Interviewer: The target is a GFA family protein from an unclassified Mesorhizobium: MAHEPIDTLGKATRHNLLVKAECSCGNVRYHRSADLMMVFGGGADPLKLKFDCSRCKPTVKITLLEVHPEHLPKRLMIHKPMKIDGKIHWTTERFRG

The starting nanobody, numbered sequentially along its chain, is: QVKLEESGGGSVQTGGSLRLTCAASGRLSSSYLLGWFRQAPGKEREFVSGIYVSSGSTGYADSVKGRFTISRDNAKNTVDLQMNSLKPEDTAIYYCAAISAYKKGTIYFDDDYWGQGTQVTVSS

Predicted starting complex, target first:
């Protein structure tokens, strides 16, 4: 809280933060800041990232979380980028720290 | 809700062939890539091959180009991976998956779907 404002993905990555996105329809996604930085650049504001939903016009709540296993869901799944035929796809995998 | 089930895995010697089949139950929208991923022990899961549902376009990892062929049968709702000229480095658990096809600049809240995996072992 009393630290530098985390207003870029570069800063979020230096602090090893997870980005939690919550869709108003109840969907939740977790991303490593470093993975988002590879896609959107280090200057992008993590709280202004665009998330969309094929089923609704979402209001998206974005929260930055520290990586502390005791403070995260036990079986946390994250979305990682994978480049397939020049396009970025986000696939799930188990978070291991 | 989509469920994916793999079959066709097994053991084969170097230079051999295997055909993997993924049966999908349920309906996928046109916004999905349907394909195969693999994971060897101690390694990250990697893309092998996929078909975009909307266009029918196929993609292959460089390591399998020319050896693997992906095909889809819409009537049977199946996706097959024909694997020829197999090498020991192809040894892995192979997963069928349906992944939302993302556009640049936007992350979508669409679910991905994964099968349970089938073991492929290629011996020297």
């Amino acid at each position: 809280m009393a630290h530098e404002p985390i207003d870029t993905l570069g800063k979020a990555t230096r602090h090893n933060l997870l980005v939690k996105a919550e869709c108003s329809c109840g969907n939740v996604r977790y991303h490593r800041s470093a993975d988002l930085m590879m896609v959107f650049g280090g200057g992008a504001d993590p709280l202004k990232l665009k998330f969309d939903c094929s089923r609704c016009k979402p209001t998206v709540k974005i929260t930055l979380l520290e990586v502390h296993p005791e403070h995260l869901p036990k079986r946390l799944m994250i979305h990682k980028p994978m480049k397939i035929d020049g396009k970025i796809h986000w696939t799930t995998e188990r978070f291991r720290g | 809700q989509v469920k994916l089930e793999e079959s066709g895995g097994g053991s084969v010697q170097t230079g051999g062939s295997l055909r993997l089949t993924c049966a999908a139950s349920g309906r996928l929208s046109s916004s999905y890539l349907l394909g195969w991923f693999r994971q060897a022990p101690g390694k990250e899961r990697e893309f092998v091959s996929g078909i975009y549902v909307s266009s029918g376009s196929t993609g292959y990892a460089d390591s399998v180009k020319g050896r693997f062929t992906i095909s889809r049968d819409n009537a049977k709702n199946t996706v097959d991976l024909q694997m020829n000229s197999l090498k020991p480095e192809d040894t892995a658990i192979y997963y069928c998956a349906a992944i939302s096809a993302y556009k640049k600049g936007t992350i979508y809240f669409d679910d991905d779907y994964w099968g349970q995996g089938t073991q492929v072992t290629v011996s020297s």

Designer: Every structure and outcome here is a computed prediction, untested by experiment.

Interviewer: Take D112L, in the binder's CDR3. The aspartate hydrogen-bonds to both the side chain and backbone of target T92.

Designer: It comes out ahead in the prediction and becomes the reference. Leucine gives up those bonds and brushes target H79, W90, T91 and T92, while binder Y102 gains contacts with target V39, F40 and I88. This patch may suit a nonpolar side chain better than a charge.

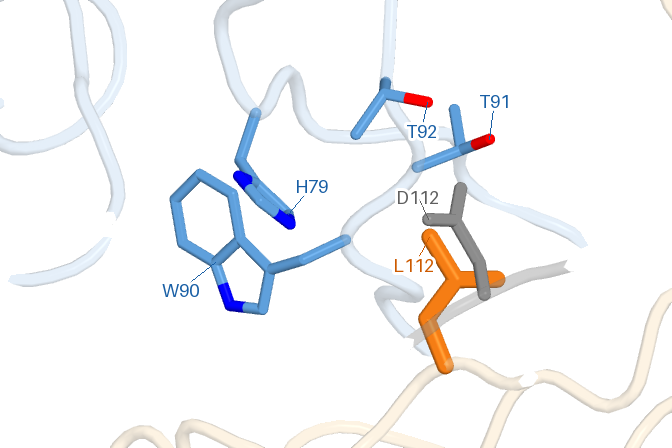
D112L beside target H79, W90, T91 and T92, with the old side chain gray, the new one orange and the target blue. These views use one predicted model apiece and draw its polar contacts as dashes; the text follows the consensus of the predictions, so the two can differ.

Interviewer: What about F109W? This CDR3 phenylalanine nestles among target residues including A21, C23, V28, F51 and V60, and its backbone bonds to target D52.

Designer: The predicted effect is strongly negative, and no reliable binding pose emerges. The pocket probably lacks room for tryptophan's second ring.

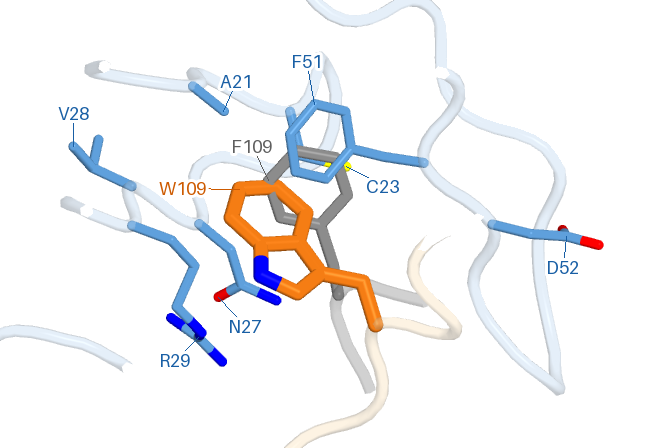
F109W with target A21, C23, N27, V28, R29, F51 and D52.

Interviewer: G105A adds a methyl group where CDR3 grazes target F40 and K50.

Designer: That mutant falls far behind, with its placement uncertain. Such faint contacts explain little; the loop may need a backbone shape that glycine adopts more easily.

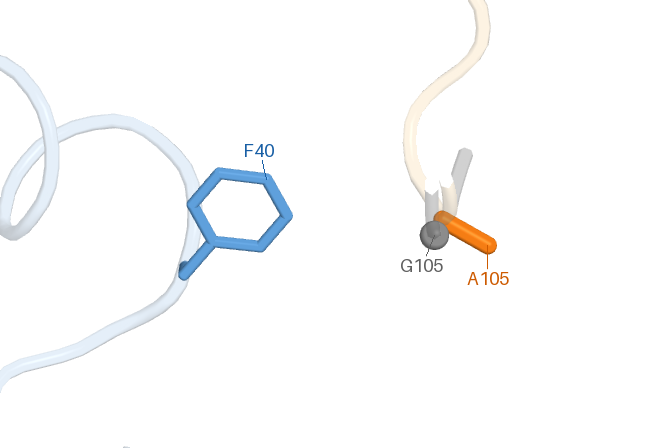
G105A near target F40.

Interviewer: And L33K/F109W? L33, in CDR1, rests against target I84 and H89, while F109 fills its pocket.

Designer: It comes out far behind in the prediction, without a dependable pose. F109W does that alone, so we cannot judge the lysine.

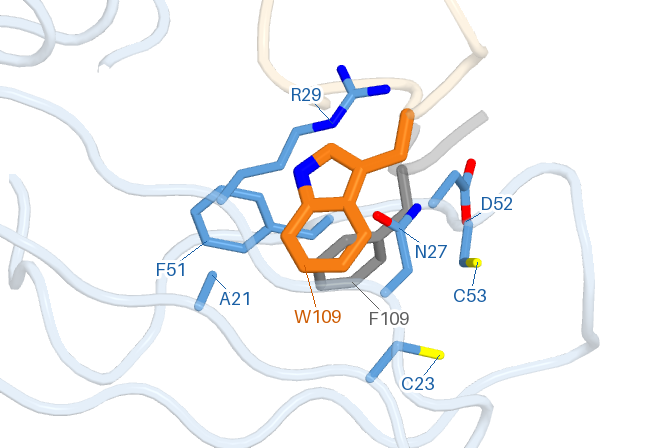
F109W with target A21, C23, N27, R29, F51, D52 and C53.

Interviewer: L33H/Y102W changes that same leucine, plus a CDR3 tyrosine that lies against target V39, F40, I88 and W90.

Designer: The predicted effect is strongly negative, leaving the docking unresolved. Histidine's polarity or tryptophan's bulk could disturb these largely nonpolar contacts, but the pair doesn't reveal which.

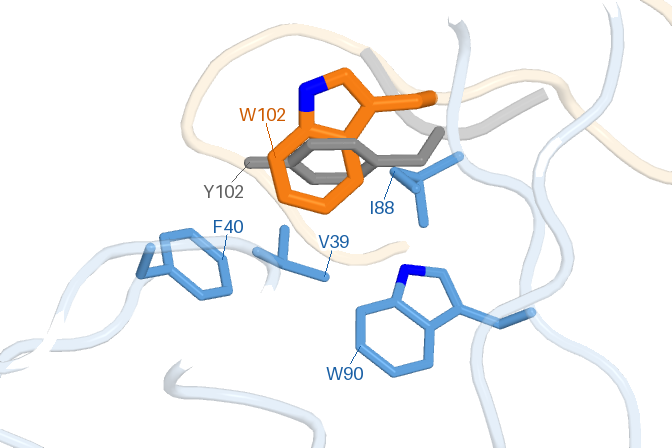
Y102W with target V39, F40, I88 and W90.

Interviewer: How about I107M/Y108P in CDR3? I107 contacts target F40, F51 and W90, with backbone bonds to K50 and D52. Y108 touches target D52 and C53, and its backbone bonds to R29.

Designer: This mutant lands far behind, with no convincing arrangement on the target. Proline may distort a stretch that binds through its backbone, though methionine could also fit poorly.

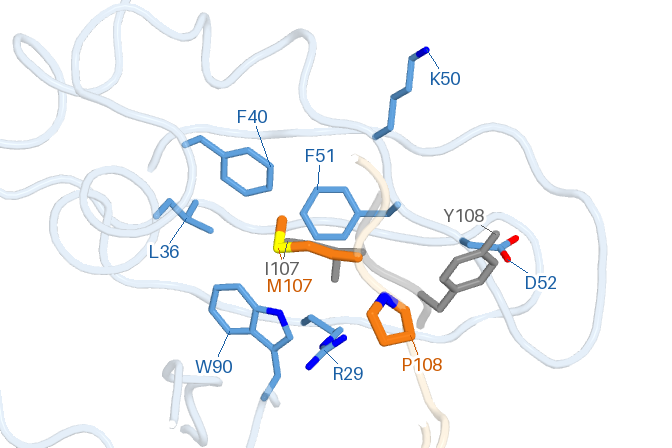
I107M/Y108P with target R29, L36, F40, K50, F51, D52 and W90.

Interviewer: Consider Y52W/Y102H. Y52, in CDR2, hydrogen-bonds to target H89 and the I84 backbone, and touches D85. Y102 has its nonpolar contacts and a backbone bond to target I88.

Designer: It comes out behind in the prediction. W52 touches and hydrogen-bonds to target D85 but loses the other bonds, and H102 makes no lasting contact. Binder D111 also loses its salt bridge to target R29. These losses probably outweigh the new bond, though neither edit is isolated.

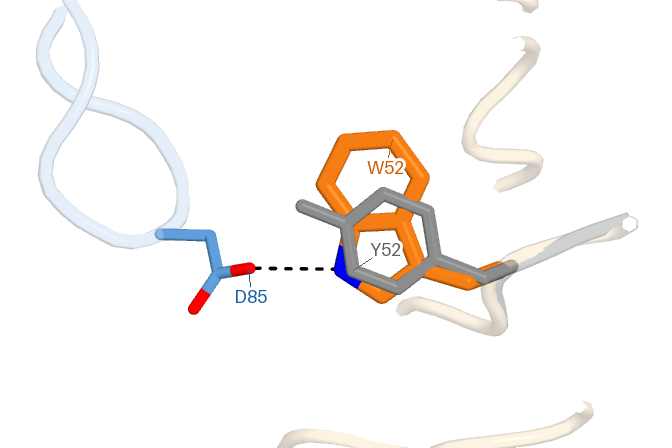
Y52W near target D85, with the old binder laid onto the new pose.

Interviewer: A101N replaces a small CDR3 residue that leans on target K87.

Designer: The predicted effect is strongly negative, and no trustworthy complex forms. A larger, polar side chain may crowd this spot.

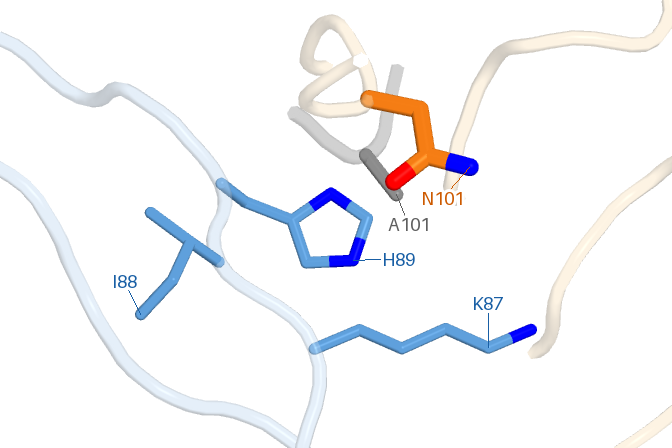
A101N with target K87, I88 and H89.

Interviewer: What happens with S100R/T106I, both in CDR3? The serine skims target H89, and the threonine sits against target K50.

Designer: The pair comes out ahead in the prediction and joins D112L in the reference. R100 still only skims H89, and I106 lightly touches target K50 and D52. Those contacts don't explain the gain, and neither edit can take the credit alone.

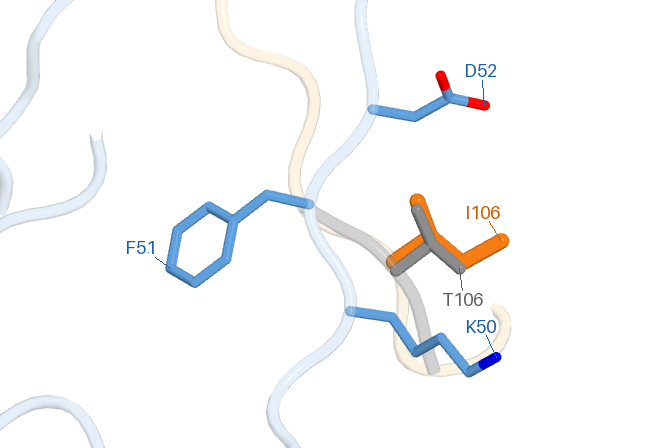
T106I with target K50, F51 and D52.

Interviewer: L112A shortens the leucine, which in this reference packs against target T91 and T92.

Designer: Here the predicted effect is strongly negative. Alanine has no consistent target contact, and binder Y52 loses its hold on target I84 and D85. Being nonpolar seems insufficient at 112; the side chain apparently needs reach too.

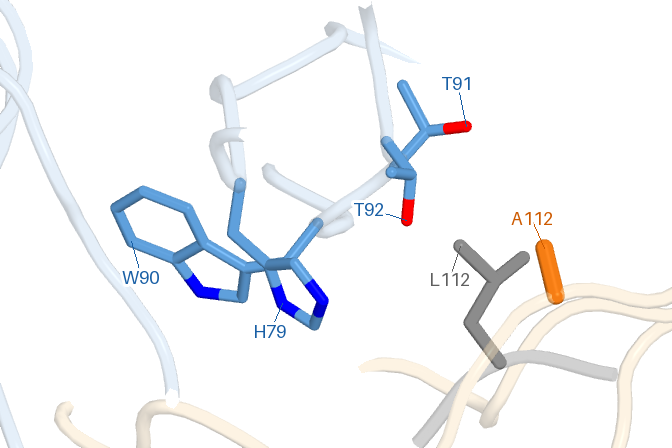
L112A with target H79, W90, T91 and T92.

Interviewer: And R100T/L112V? The arginine just brushes target H89, and the leucine covers those two threonines.

Designer: It comes out far behind. T100 gains a backbone bond to H89, but V112 only grazes target W90, and binder Y102 loses target F40 and W90. Valine may be too short, like alanine, although R100T could contribute.

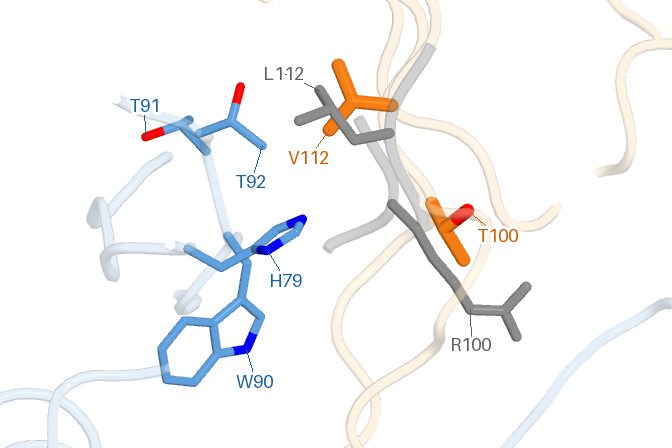
R100T/L112V with target H79, W90, T91 and T92.

Interviewer: L33S/F109S puts serines in place of the leucine against target I84 and H89 and the phenylalanine in the pocket.

Designer: The predicted effect is strongly negative, with no settled pose. Small polar side chains would plausibly leave both surfaces uncovered, but their shares can't be separated.

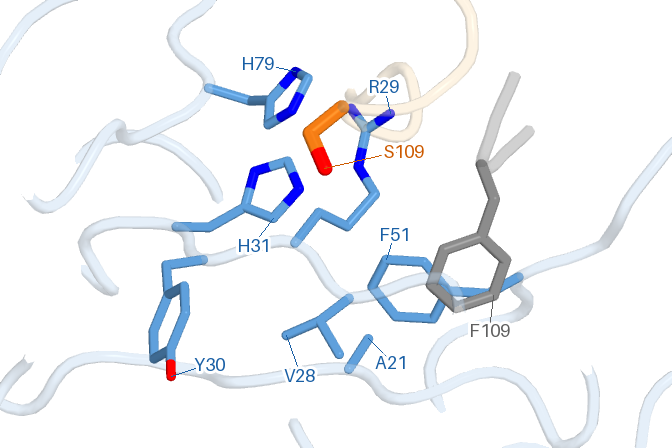
F109S, laid onto the earlier design's pose, with target A21, V28, R29, Y30, H31, F51 and H79.

Interviewer: What about L33G alone, removing the side chain that meets target I84 and H89?

Designer: That mutant comes out far behind in the prediction. Glycine keeps no stable contact, and binder Y52 again loses target I84 and D85. This suggests that leucine both covers the target and supports the tyrosine.

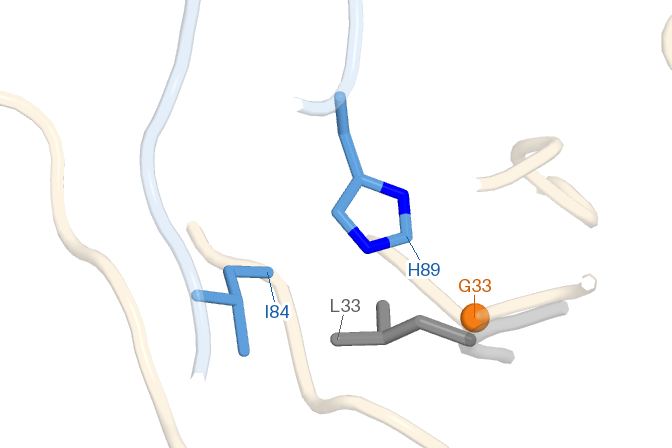
L33G with target I84 and H89.

Interviewer: F109L swaps the ring in the pocket around target A21, C23, F51 and V60 for a branched chain.

Designer: It comes out about level, so the reference keeps phenylalanine. Leucine retains the backbone bond to target D52 and the pocket contacts except V28. The pocket seems to need a hydrophobic group of suitable size, aromatic or otherwise.

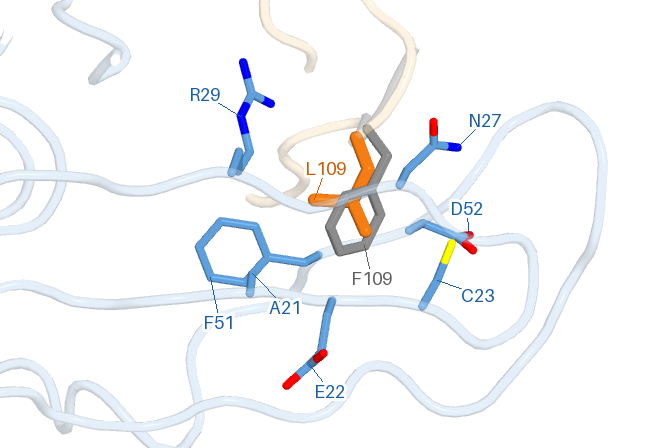
F109L with target A21, E22, C23, N27, R29, F51 and D52.

Interviewer: Then D110W. This CDR3 aspartate hydrogen-bonds to the side chain and backbone of target S54.

Designer: The predicted effect is strongly negative, and the binder's position becomes uncertain. Tryptophan cannot accept hydrogen bonds as a carboxylate does, and may be too bulky here.

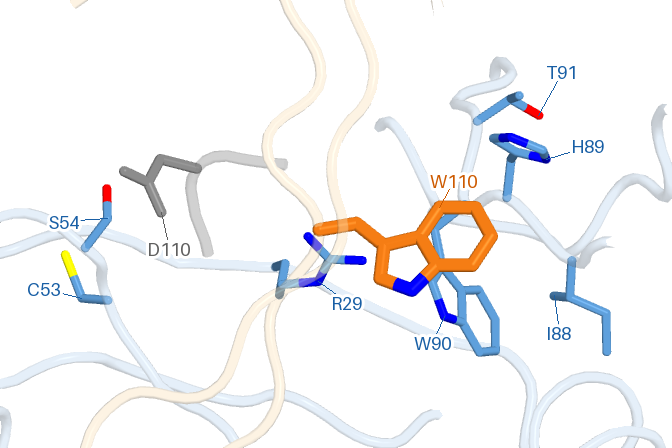
D110W, laid onto the earlier design's pose, with target R29, C53, S54, I88, H89, W90 and T91.

Interviewer: I99L moves a branch point in a CDR3 side chain that rests on target H89.

Designer: It comes out ahead in the prediction and is carried forward. Leucine still rests on H89, while binder R100 gains a backbone bond to that histidine and binder Y108 reaches target S54. The altered branching may let the loop settle more closely.

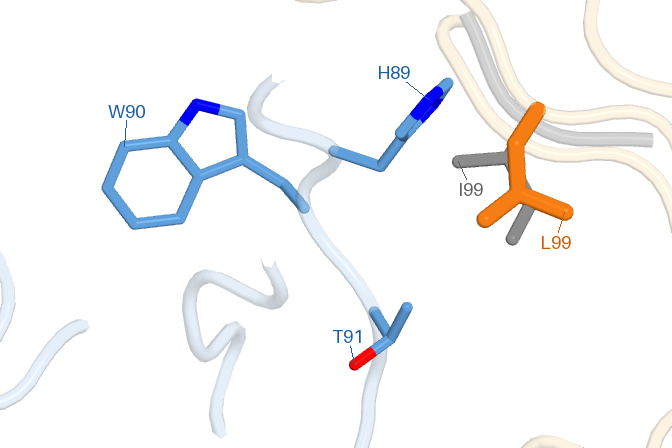
I99L with target H89, W90 and T91.

Interviewer: How does Y102L fare? The tyrosine spans target V39, F40, I88 and W90, with its backbone bonded to I88.

Designer: The predicted effect is positive, and the reference takes this edit too. Leucine keeps F40, I88 and the backbone bond but gives up V39 and W90, while binder A101 gains contact with target K87. A compact hydrophobic group may seat the loop better, consistent with the setbacks for the pairs containing tryptophan or histidine here.

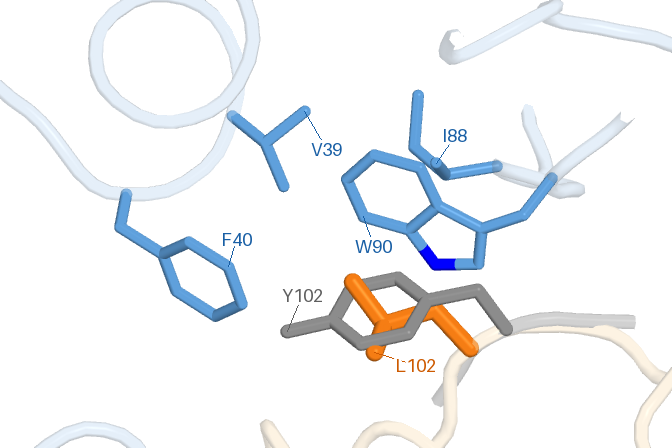
Y102L with target V39, F40, I88 and W90.

Interviewer: And D111Y? This CDR3 aspartate forms a salt bridge with target R29 and touches W90.

Designer: It comes out far behind in the prediction. Tyrosine finds no steady partner, and binder Y108 loses target C53. Removing the charge that pairs with R29 is the likely cause.

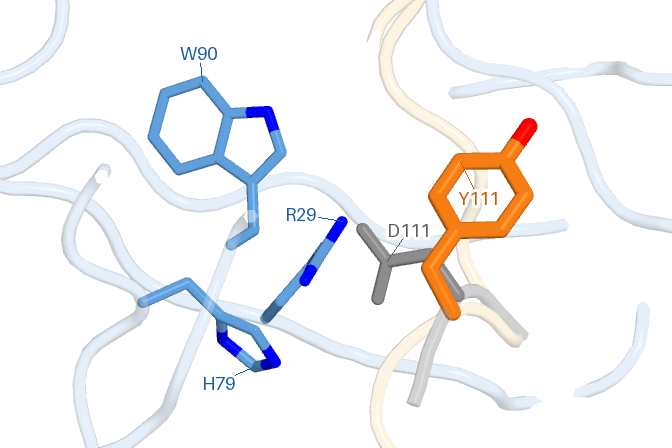
D111Y with target R29, H79 and W90.

Interviewer: Which design is best overall?

Designer: The reference carrying I99L/S100R/Y102L/T106I/D112L, which comes out far ahead of the start and has a confidently predicted interface: QVKLEESGGGSVQTGGSLRLTCAASGRLSSSYLLGWFRQAPGKEREFVSGIYVSSGSTGYADSVKGRFTISRDNAKNTVDLQMNSLKPEDTAIYYCAALRALKKGIIYFDDLYWGQGTQVTVSS

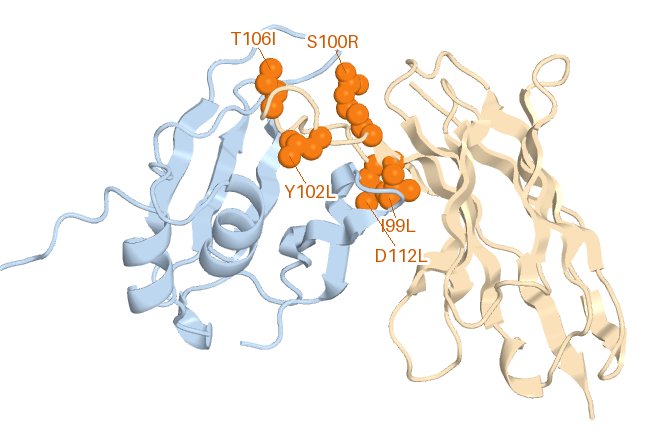
The final complex, with the target pale blue, the binder pale orange and side chains that differ from the start as orange spheres.

Interviewer: So what does this target want from a binder?

Designer: The predictions favor a CDR3 that combines backbone bonds to target K50, D52, I88 and H89 with well-sized hydrophobic side chains. That means phenylalanine or leucine at binder 109 in the pocket, I107 against target F40, F51 and W90, and leucines at binder 99, 102 and 112. Binder D110 and D111 supply polar anchors to target S54 and R29, respectively. Outside CDR3, binder L33 and Y52 hold target I84 and H89, while framework F37 and F47 cover target M82.

The predictions weigh against tryptophan at 109, aromatic replacements for the two aspartates, shortening L33 or L112, and enlarging A101 or G105. Proline at 108 is also suspect, though it appears only alongside another edit.